# Shaping an antibody interface against QueD

Target, the queuosine biosynthesis protein QueD from Sphingomonas: MRVMVCGSFTATHSCVEGHPHQHEWHVTAWFDALARADARLHRAALDTLLARLDGTTLPADADWNEDIAKQIGLLCNCVKVRVWRQADRLGCEWRPPCSTASS

Starting antibody Fv: VH: EVQLVESGGGLVQPGRSLRLSCAASGFTFKNADFHWARQVPGKGLEWVSGIFVMVPNPEYADSVKGRFAMSRDNAKNSLYLEMNSLRTEDTALYYCAKEGQPSSNFDFGALDVWGQGTTVTVSS VL: DIQMTQSPSSLSASVGDRVTITCRASQSIDIILSWYQQKPGKAPKLLINSASILQSGVPPWFSGSGSGTDFTLTISSLQPEDFATYYCQQSVKFPWTFGQGTKVEIK

Structure prediction before any mutation:
């Protein structure tokens, strides 16, 4: 079973060496969950992380949509993360590397 | 084994400065979030500050904001707490602590590993 | 700031007793609450995160419950090694805050 949780945060970034500006990121995260109680744990984890990011300036070397989605996905152990900047109509999705590649 | 070891505590006079260190081992330091907490002997725990991978600026308790500065050195696997303008009420046992990783137990937001603490005494 | 209020401040119980410690938050913290055990002269030890998730190696007679503002740590059958002080802690909002502690003494 996969569970979807969403949230948003507002932060400042300067993705192209120069002009810092503020954006709102809408985040959707997917998790593997066995029960409804697991969904609430995943929601709490995402909410905790997004609350930390809100109102901050992101590191210049990690403030692209792909970087943000990857960091959220790794920190919250997601199976997929989508970030979306509504003002720019731009976003990306991140998935973990195939850990079950039976390598 | 995951381990945190504090050092740098001592006796100092009010208004002086002291630098605490915390050496970490047994995990990937650069991927972890860390905190300082303190405890007056016989009293409860107080959160002091936190430093986070995704956010450049540390967070501080109001009682220490503007006087304490937390930092990390990923090359040395070490954390620091610069304590300036020390007051008698800053006297405590200071712990460094690691925040949990999201990978197994959802202990993000919890302090899953603590050091043994280092004592800071501020008195005339 | 979010104030965390524990009760009781201390209690005495016999081995085998069921012990209940409560923690109340001054505003909703969802399930973002941790419980710590601290024995004299030792650093705190994380017992429970997210209100109800036991840490690895924590004995099965510990459990946690609650959401919103009211939380409970239960020791279903008190053992001699559970003689300690217990703290709750919220991590929803900075500054992070601990409860004032509950000292559990063996009769």
């Amino acid at each position: 079973m996969r569970v979807m949780v969403c949230g948003s945060f507002t932060a400042t970034h300067s993705c192209v060496e120069g002009h810092p500006h503020q954006h709102e990121w809408h985040v959707t995260a997917w998790f593997d969950a066995l029960a409804r109680a697991d969904a609430r744990l995943h929601r709490a984890a995402l909410d905790t992380l997004l609350a930390r990011l809100d109102g901050t300036t992101l590191p210049a070397d990690a403030d692209w949509n792909e970087d943000i989605a990857k960091q959220i996905g790794l920190l919250c152990n997601c199976v997929k993360v989508r970030v979306w900047r509504q003002a720019d109509r731009l976003g990306c999705e991140w998935r973990p590397p195939c850990s079950t590649a039976s390598s | 084994e995951v381990q945190l070891v504090e050092s740098g505590g001592g006796l100092v006079q009010p208004g002086r400065s002291l630098r605490l260190s915390c050496a970490a081992s047994g995990f990937t330091f650069k991927n972890a979030d860390f905190h300082w907490a303190r405890q007056v002997p016989g009293k409860g725990l107080e959160w002091v500050s936190g430093i986070f991978v995704m956010v450049p600026n540390p967070e501080y308790a109001d009682s220490v904001k503007g006087r304490f500065a937390m930092s990390r050195d990923n090359a040395k696997n070490s954390l620091y707490l610069e304590m300036n303008s020390l007051r008698t009420e800053d006297t405590a046992l200071y712990y460094c602590a690691k925040e949990g990783q999201p990978s197994s137990n959802f202990d993000f937001g919890a302090l899953d590993v603590w050091g043994q603490g280092t004592t800071v005494t501020v008195s005339s | 700031d979010i104030q965390m209020t524990q009760s009781p401040s201390s209690l005495s119980a016999s081995v085998g007793d069921r012990v209940t410690i409560t923690c109340r938050a001054s505003q909703s913290i969802d399930i973002i609450l941790s419980w710590y055990q601290q024995k004299p002269g030792k650093a705190p030890k994380l017992l429970i995160n997210s209100a109800s998730i036991l840490q690895s190696g924590v004995p099965p007679w510990f459990s946690g419950s609650g959401s919103g503002t009211d939380f409970t740590l239960t020791i279903s059958s008190l053992q001699p090694e559970d003689f300690a002080t217990y703290y709750c802690q919220q991590s929803v909002k900075f500054p992070w805050t601990f409860g004032q502690g509950t000292k559990v003494e063996i009769k």

The site is mostly helical. At its center, target R52 forms salt bridges with heavy-chain D33 and E99 and lies against heavy-chain F52 and F108 and light-chain F94. Beside it, heavy-chain M54 covers a largely hydrophobic patch that includes target L49, L53 and L75. On one flank, heavy-chain F106 and the light chain meet the target's R40 to A44 stretch. On the other, CDR-H2 reaches the target loop from T56 to P59.

All structures and binding outcomes here are computational predictions, and none has been measured. Residues are numbered sequentially along each chain.

## 1. What does heavy-chain F108N + light-chain I32V do?

The pair is predicted to destabilize the complex greatly, so the starting design stays. Heavy-chain F108 lies across target T48, L49 and R52, while light-chain I32 touches target A44. The variant cannot be placed reliably, which leaves its contacts unknown. Trading a broad ring for a small polar amide is the more drastic replacement and the likelier cause.

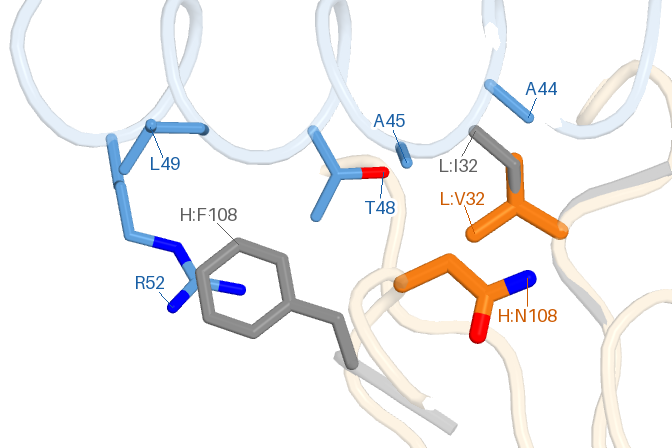
Heavy-chain F108N + light-chain I32V near target A44, T48, L49 and R52, with old side chains in gray, new ones in orange and target residues in blue. The close-ups each come from a single predicted structure, whose polar contacts are dashed; the text follows the consensus of the predictions, so the two can differ.

## 2. How does heavy-chain P102Y + G109E fare?

It comes out behind in the prediction and is dropped. Heavy-chain P102 rests against target L75 and C76, and heavy-chain G109 only grazes target R52. Both replacements add bulk that could crowd CDR-H3, but the modelled arrangement is too uncertain to confirm this.

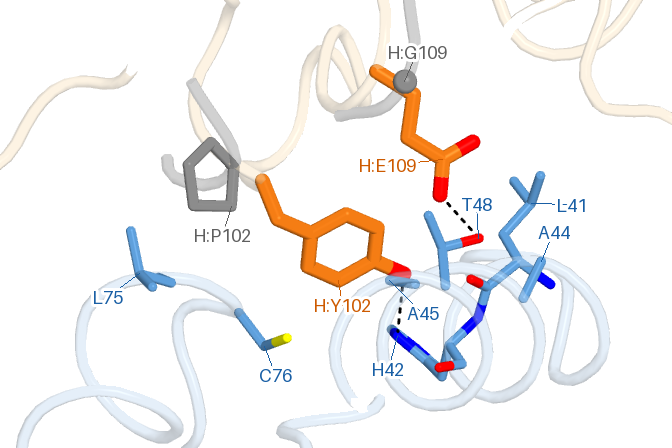
Heavy-chain P102Y + G109E near target A45, T48, L75 and C76.

## 3. What follows from heavy-chain P56E + F108Y?

This step is predicted to stabilize the complex and gives the best design so far. Heavy-chain Y108 keeps the ring's contacts with target T48, L49 and R52, reaches L75 and adds a hydrogen bond to R52. Tyrosine seems well suited to a spot where leucines adjoin a charged group.

Heavy-chain E56 still lies against target T57 and P59 and gains a backbone hydrogen bond with T57, perhaps because removing proline frees a backbone NH. Either replacement, or both, could supply the gain.

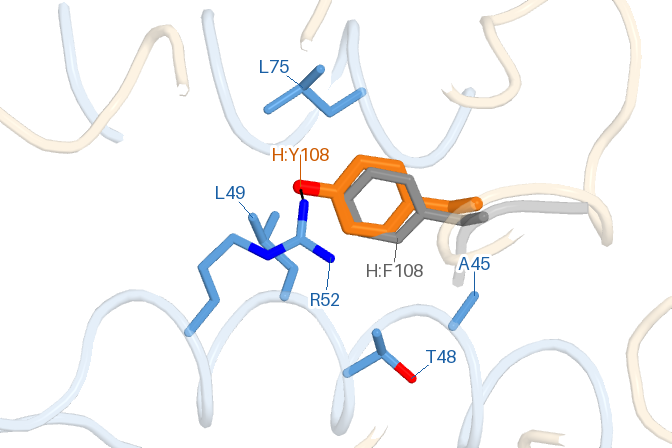
Heavy-chain F108Y beside target T48, L49, R52 and L75.

## 4. What happens with heavy-chain E56Y + Y108Q?

The variant is inferior by the score, so heavy-chain E56 and Y108 remain. Tyrosine at 56 makes the same contacts as glutamate, backbone bond included. Glutamine at 108 touches only target A45 and T48, giving up L49, L75 and the hydrogen bond to R52. That points to the lost ring, for which a flexible polar side chain appears a poor substitute.

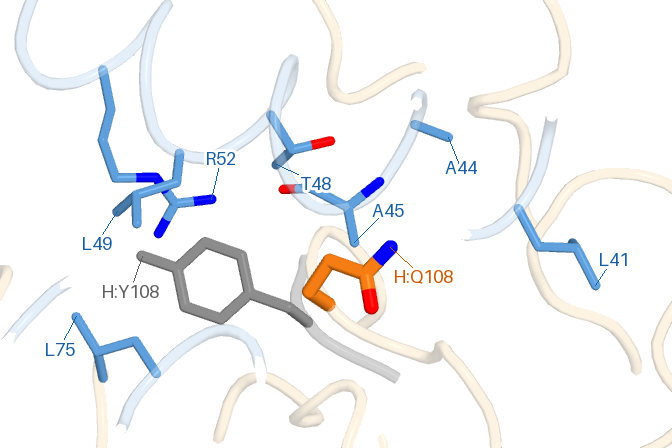
Heavy-chain Y108Q among target A45, T48, L49, R52 and L75.

## 5. How does light-chain I31L + I32V compare?

It is computed to be about level with the best design so far and is not kept. Light-chain 31 stays on target L41 while exchanging A44 for R40. Light-chain 32 only brushes target A44 and T48 with either side chain. This edge seems to tolerate modest aliphatic changes, which strengthens the suspicion that heavy-chain F108N drove the loss in step 1.

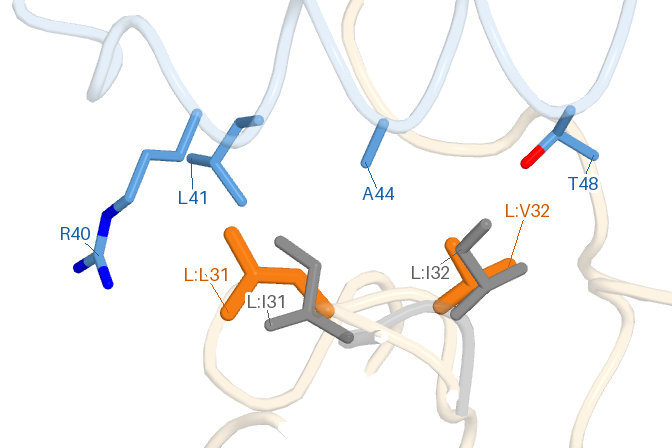
Light-chain I31L + I32V facing target R40, L41, A44 and T48.

## 6. What is the effect of heavy-chain P102G + light-chain F94D?

The pair comes out ahead in the prediction, and both replacements are carried forward. Heavy-chain P102 leans on target L74 and N77 in the current model, whereas glycine makes a hydrogen bond to N77 through its backbone. Its flexibility may let the loop settle there.

Light-chain D94 gives up the phenylalanine's contact with target R52 and finds no lasting partner. The glycine is thus the more obvious source of the gain, though it is not tested alone.

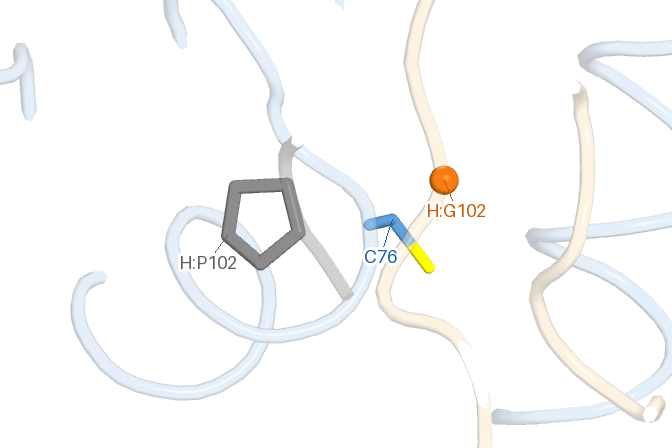
Heavy-chain P102G near target C76, with the old binder laid onto the new pose.

## 7. What comes of heavy-chain G102F + F106Y + Y108F?

The combination is computed to be unfavorable and is set aside. Heavy-chain F102 spreads over target L41, H42, A45 and C76 but loses the bond to N77. Heavy-chain 106 leaves target L41 and H42, possibly displaced by that new ring. Without its hydroxyl, heavy-chain 108 no longer bonds to target R52, and it also loses A45 and L75. The added hydrophobic contact apparently cannot repay these losses.

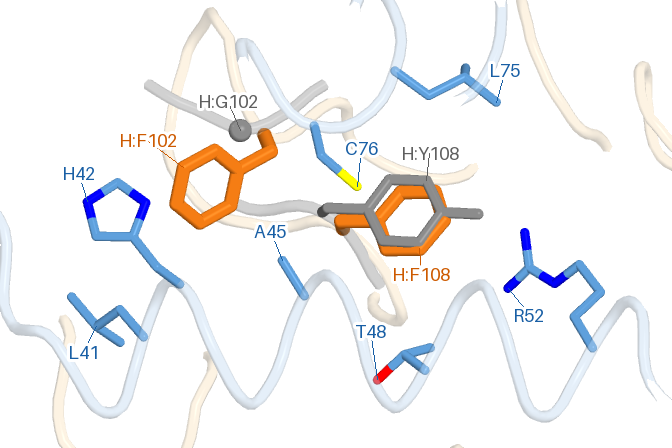
Heavy-chain G102F + Y108F with target L41, H42, T48, R52 and C76.

## 8. Where does heavy-chain M54V + F106E land?

It falls far behind in the prediction and is discarded. Heavy-chain M54 reaches target L53, I68, Q71, I72 and L75, while the short, branched valine retains only L53 and Q71. Methionine's length probably matters for filling this patch.

Heavy-chain E106 stays on target L41 and H42 and gains a hydrogen bond to H42. However, it puts a charge beside a leucine, so it may share responsibility.

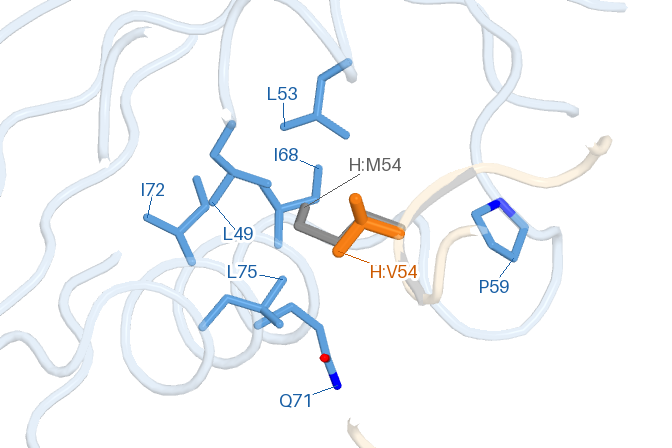
Heavy-chain M54V at the patch around target L53, I68, Q71, I72 and L75.

## 9. What does heavy-chain D33N + S104P bring?

These replacements are predicted to destabilize the complex, and neither is kept. Neutral asparagine at heavy-chain 33 loses the salt bridge to target R52 and merely skims R52 and L75. Heavy-chain 104 has no consistent target contact before or after, yet the nearby bond from heavy-chain G102 to target N77 disappears. Both the missing charge and a loop stiffened by proline are plausible causes.

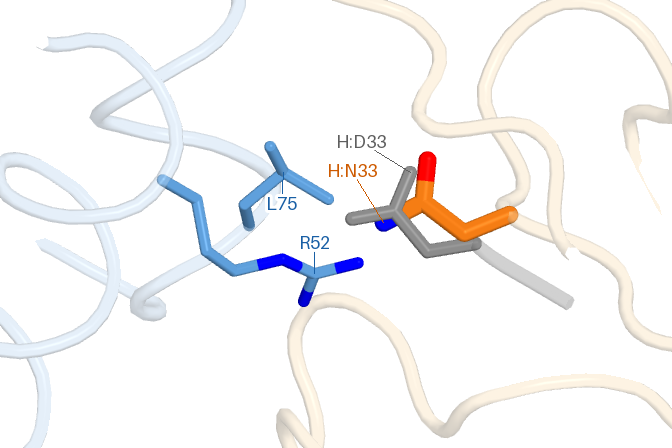
Heavy-chain D33N next to target R52 and L75.

## 10. How does heavy-chain V53P + E99D turn out?

By the score it is inferior, leaving the best design so far unchanged. Proline at heavy-chain 53 loosens the valine's contact with target Q71. Aspartate at heavy-chain 99 keeps the charge but is one carbon shorter, and its salt bridge to target R52 is gone.

Target R52 also loses its bonds to heavy-chain D33 and Y108 and pairs with light-chain D94 instead. One new salt bridge does not seem to make up for the original network.

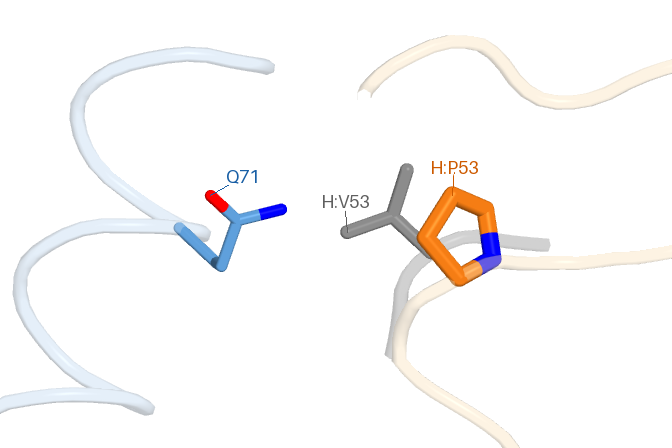
Heavy-chain V53P beside target Q71.

## 11. What about heavy-chain F106Y + light-chain I32V?

The prediction is essentially unchanged, and the pair is not adopted. Heavy-chain Y106 lies on target L41 and H42 as phenylalanine does and adds a hydrogen bond to H42. The smaller light-chain V32 has a lighter hold on target A44. The two effects may cancel, or each may be too small to matter.

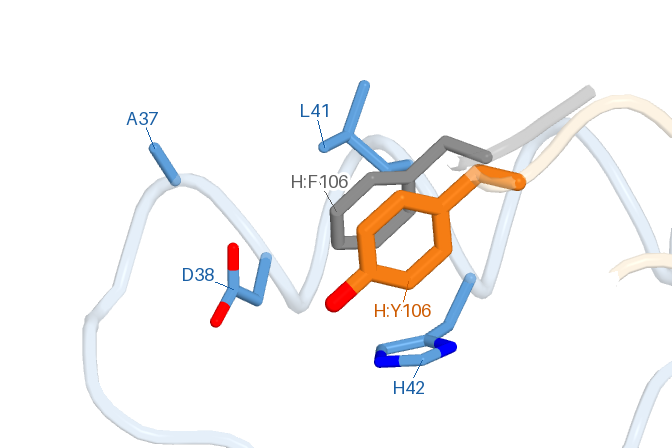
Heavy-chain F106Y near target A37, D38, L41 and H42.

## 12. What results from heavy-chain D33P + F52L + E99D?

The three together are computed to be strongly unfavorable and are dropped. Proline at heavy-chain 33 removes a salt bridge to target R52. Heavy-chain L52 still touches that arginine but offers it no aromatic face, and the bond from heavy-chain G102 to target N77 is lost.

Heavy-chain D99 does form its salt bridge here, so aspartate is not always too short. The likely problem is the combined disturbance around the arginine.

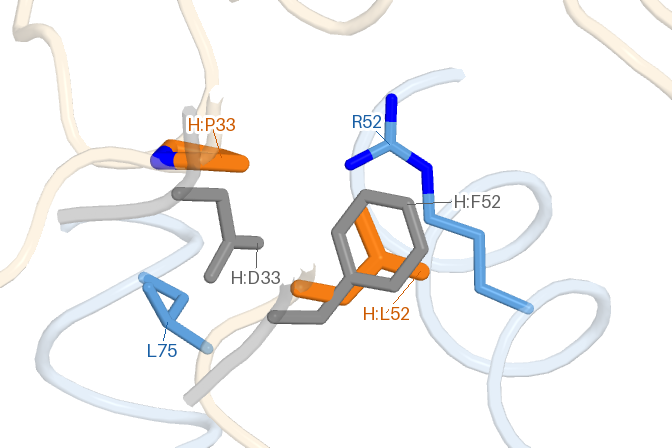
Heavy-chain D33P + F52L with target R52 and L75.

## 13. How does heavy-chain N31F + G102L perform?

It comes out behind in the prediction and is not retained. Heavy-chain 31 hardly meets the target with either side chain. Heavy-chain L102 gains contacts with target F31 and C76 and swaps the bond to N77 for a backbone bond with L75.

Meanwhile, heavy-chain V53 loses target Q71, and heavy-chain Y108 loses target L75. As in step 7, bulk at 102 seems to win contacts at the expense of other positions.

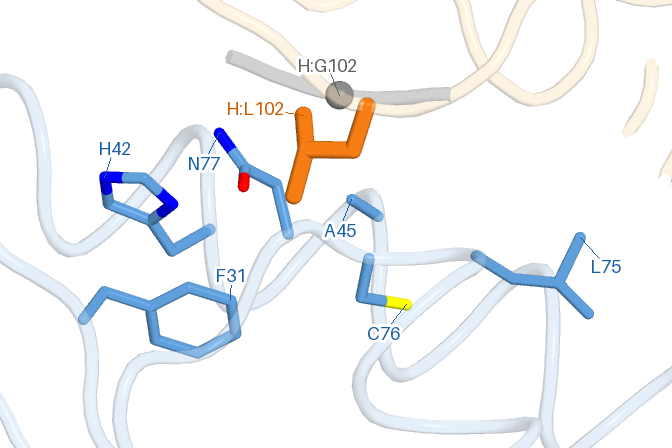
Heavy-chain G102L among target F31, L75, C76 and N77.

## 14. What does heavy-chain N31T + E56V do?

The variant is inferior by the score, so heavy-chain N31 and E56 stay. Threonine at 31 remains at the fringe of the site. Valine at 56 preserves the backbone bond and the contacts with target T57 and P59, and it adds L58. These contacts do not explain the loss.

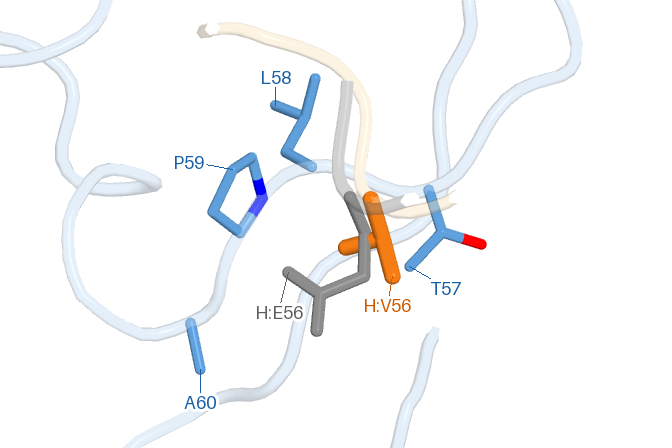
Heavy-chain E56V along target T57, L58, P59 and A60.

## 15. How does heavy-chain F106Y + light-chain D94L + light-chain W96Q fare?

This set is predicted to stabilize the complex, and all three replacements are kept. Heavy-chain Y106 holds the same contacts with target L41 and H42. Light-chain L94 brushes target R52 where aspartate had no regular partner, and light-chain 96 only skims that arginine before and after.

Such small shifts leave the gain unexplained. Because heavy-chain F106Y was part of a neutral pair in step 11, the light-chain replacements may matter more, but none is isolated.

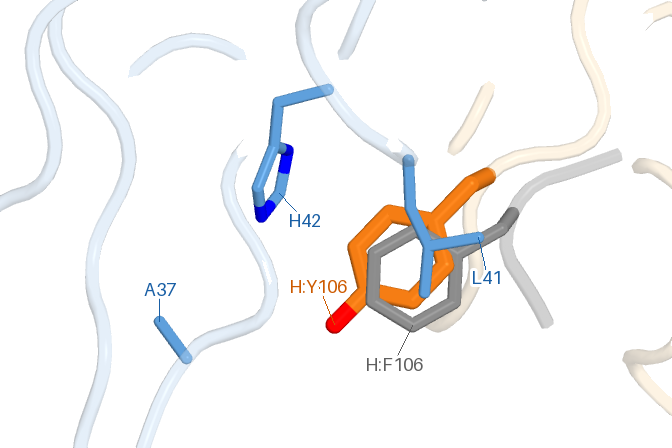
Heavy-chain F106Y beside target A37, L41 and H42.

## Which design is best overall?

The design from step 15 is best, and it is far superior to the start by the score. It carries heavy-chain P56E + P102G + F106Y + F108Y and light-chain F94L + W96Q. Its interface is predicted with moderate confidence.

Final antibody Fv: VH: EVQLVESGGGLVQPGRSLRLSCAASGFTFKNADFHWARQVPGKGLEWVSGIFVMVENPEYADSVKGRFAMSRDNAKNSLYLEMNSLRTEDTALYYCAKEGQGSSNYDYGALDVWGQGTTVTVSS VL: DIQMTQSPSSLSASVGDRVTITCRASQSIDIILSWYQQKPGKAPKLLINSASILQSGVPPWFSGSGSGTDFTLTISSLQPEDFATYYCQQSVKLPQTFGQGTKVEIK

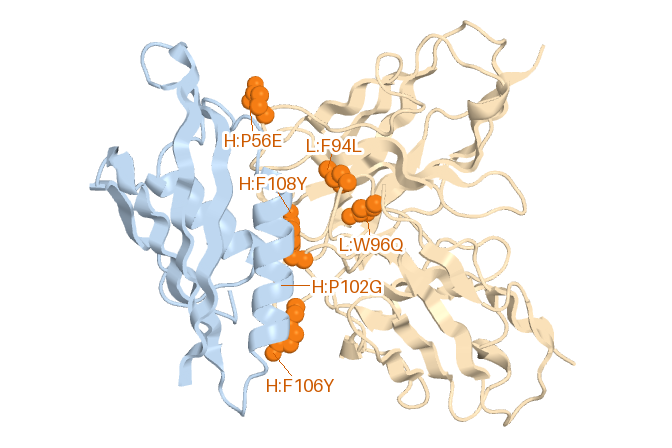
The whole final complex, with the target in pale blue, the binder in pale orange and side chains that differ from the start as orange spheres.

## What does this target want from a binder?

Since every step combines replacements, the preferences at single positions are inferences. Around target R52, the predictions favor acids and aromatic rings: glutamate at heavy-chain 99, phenylalanine at 52 and a tyrosine at 108 that bonds to the arginine while covering nearby leucines. They also favor keeping heavy-chain D33, although its salt bridge is not among the final model's contacts.

The target patch around L53, I72 and L75 appears to suit a long hydrophobic side chain such as heavy-chain M54. At target T57 and N77, the favored designs make backbone hydrogen bonds through heavy-chain E56 and G102. The flank around target L41 accepts phenylalanine or tyrosine at heavy-chain 106 and aliphatic residues at light-chain 31 and 32.

In the heavy chain, the predictions argue against an amide in place of the ring at 108, a short side chain at 54, bulk at 102, and new prolines at 33, 53 or 104. They also disfavor extra contacts that come at the cost of the network around target R52.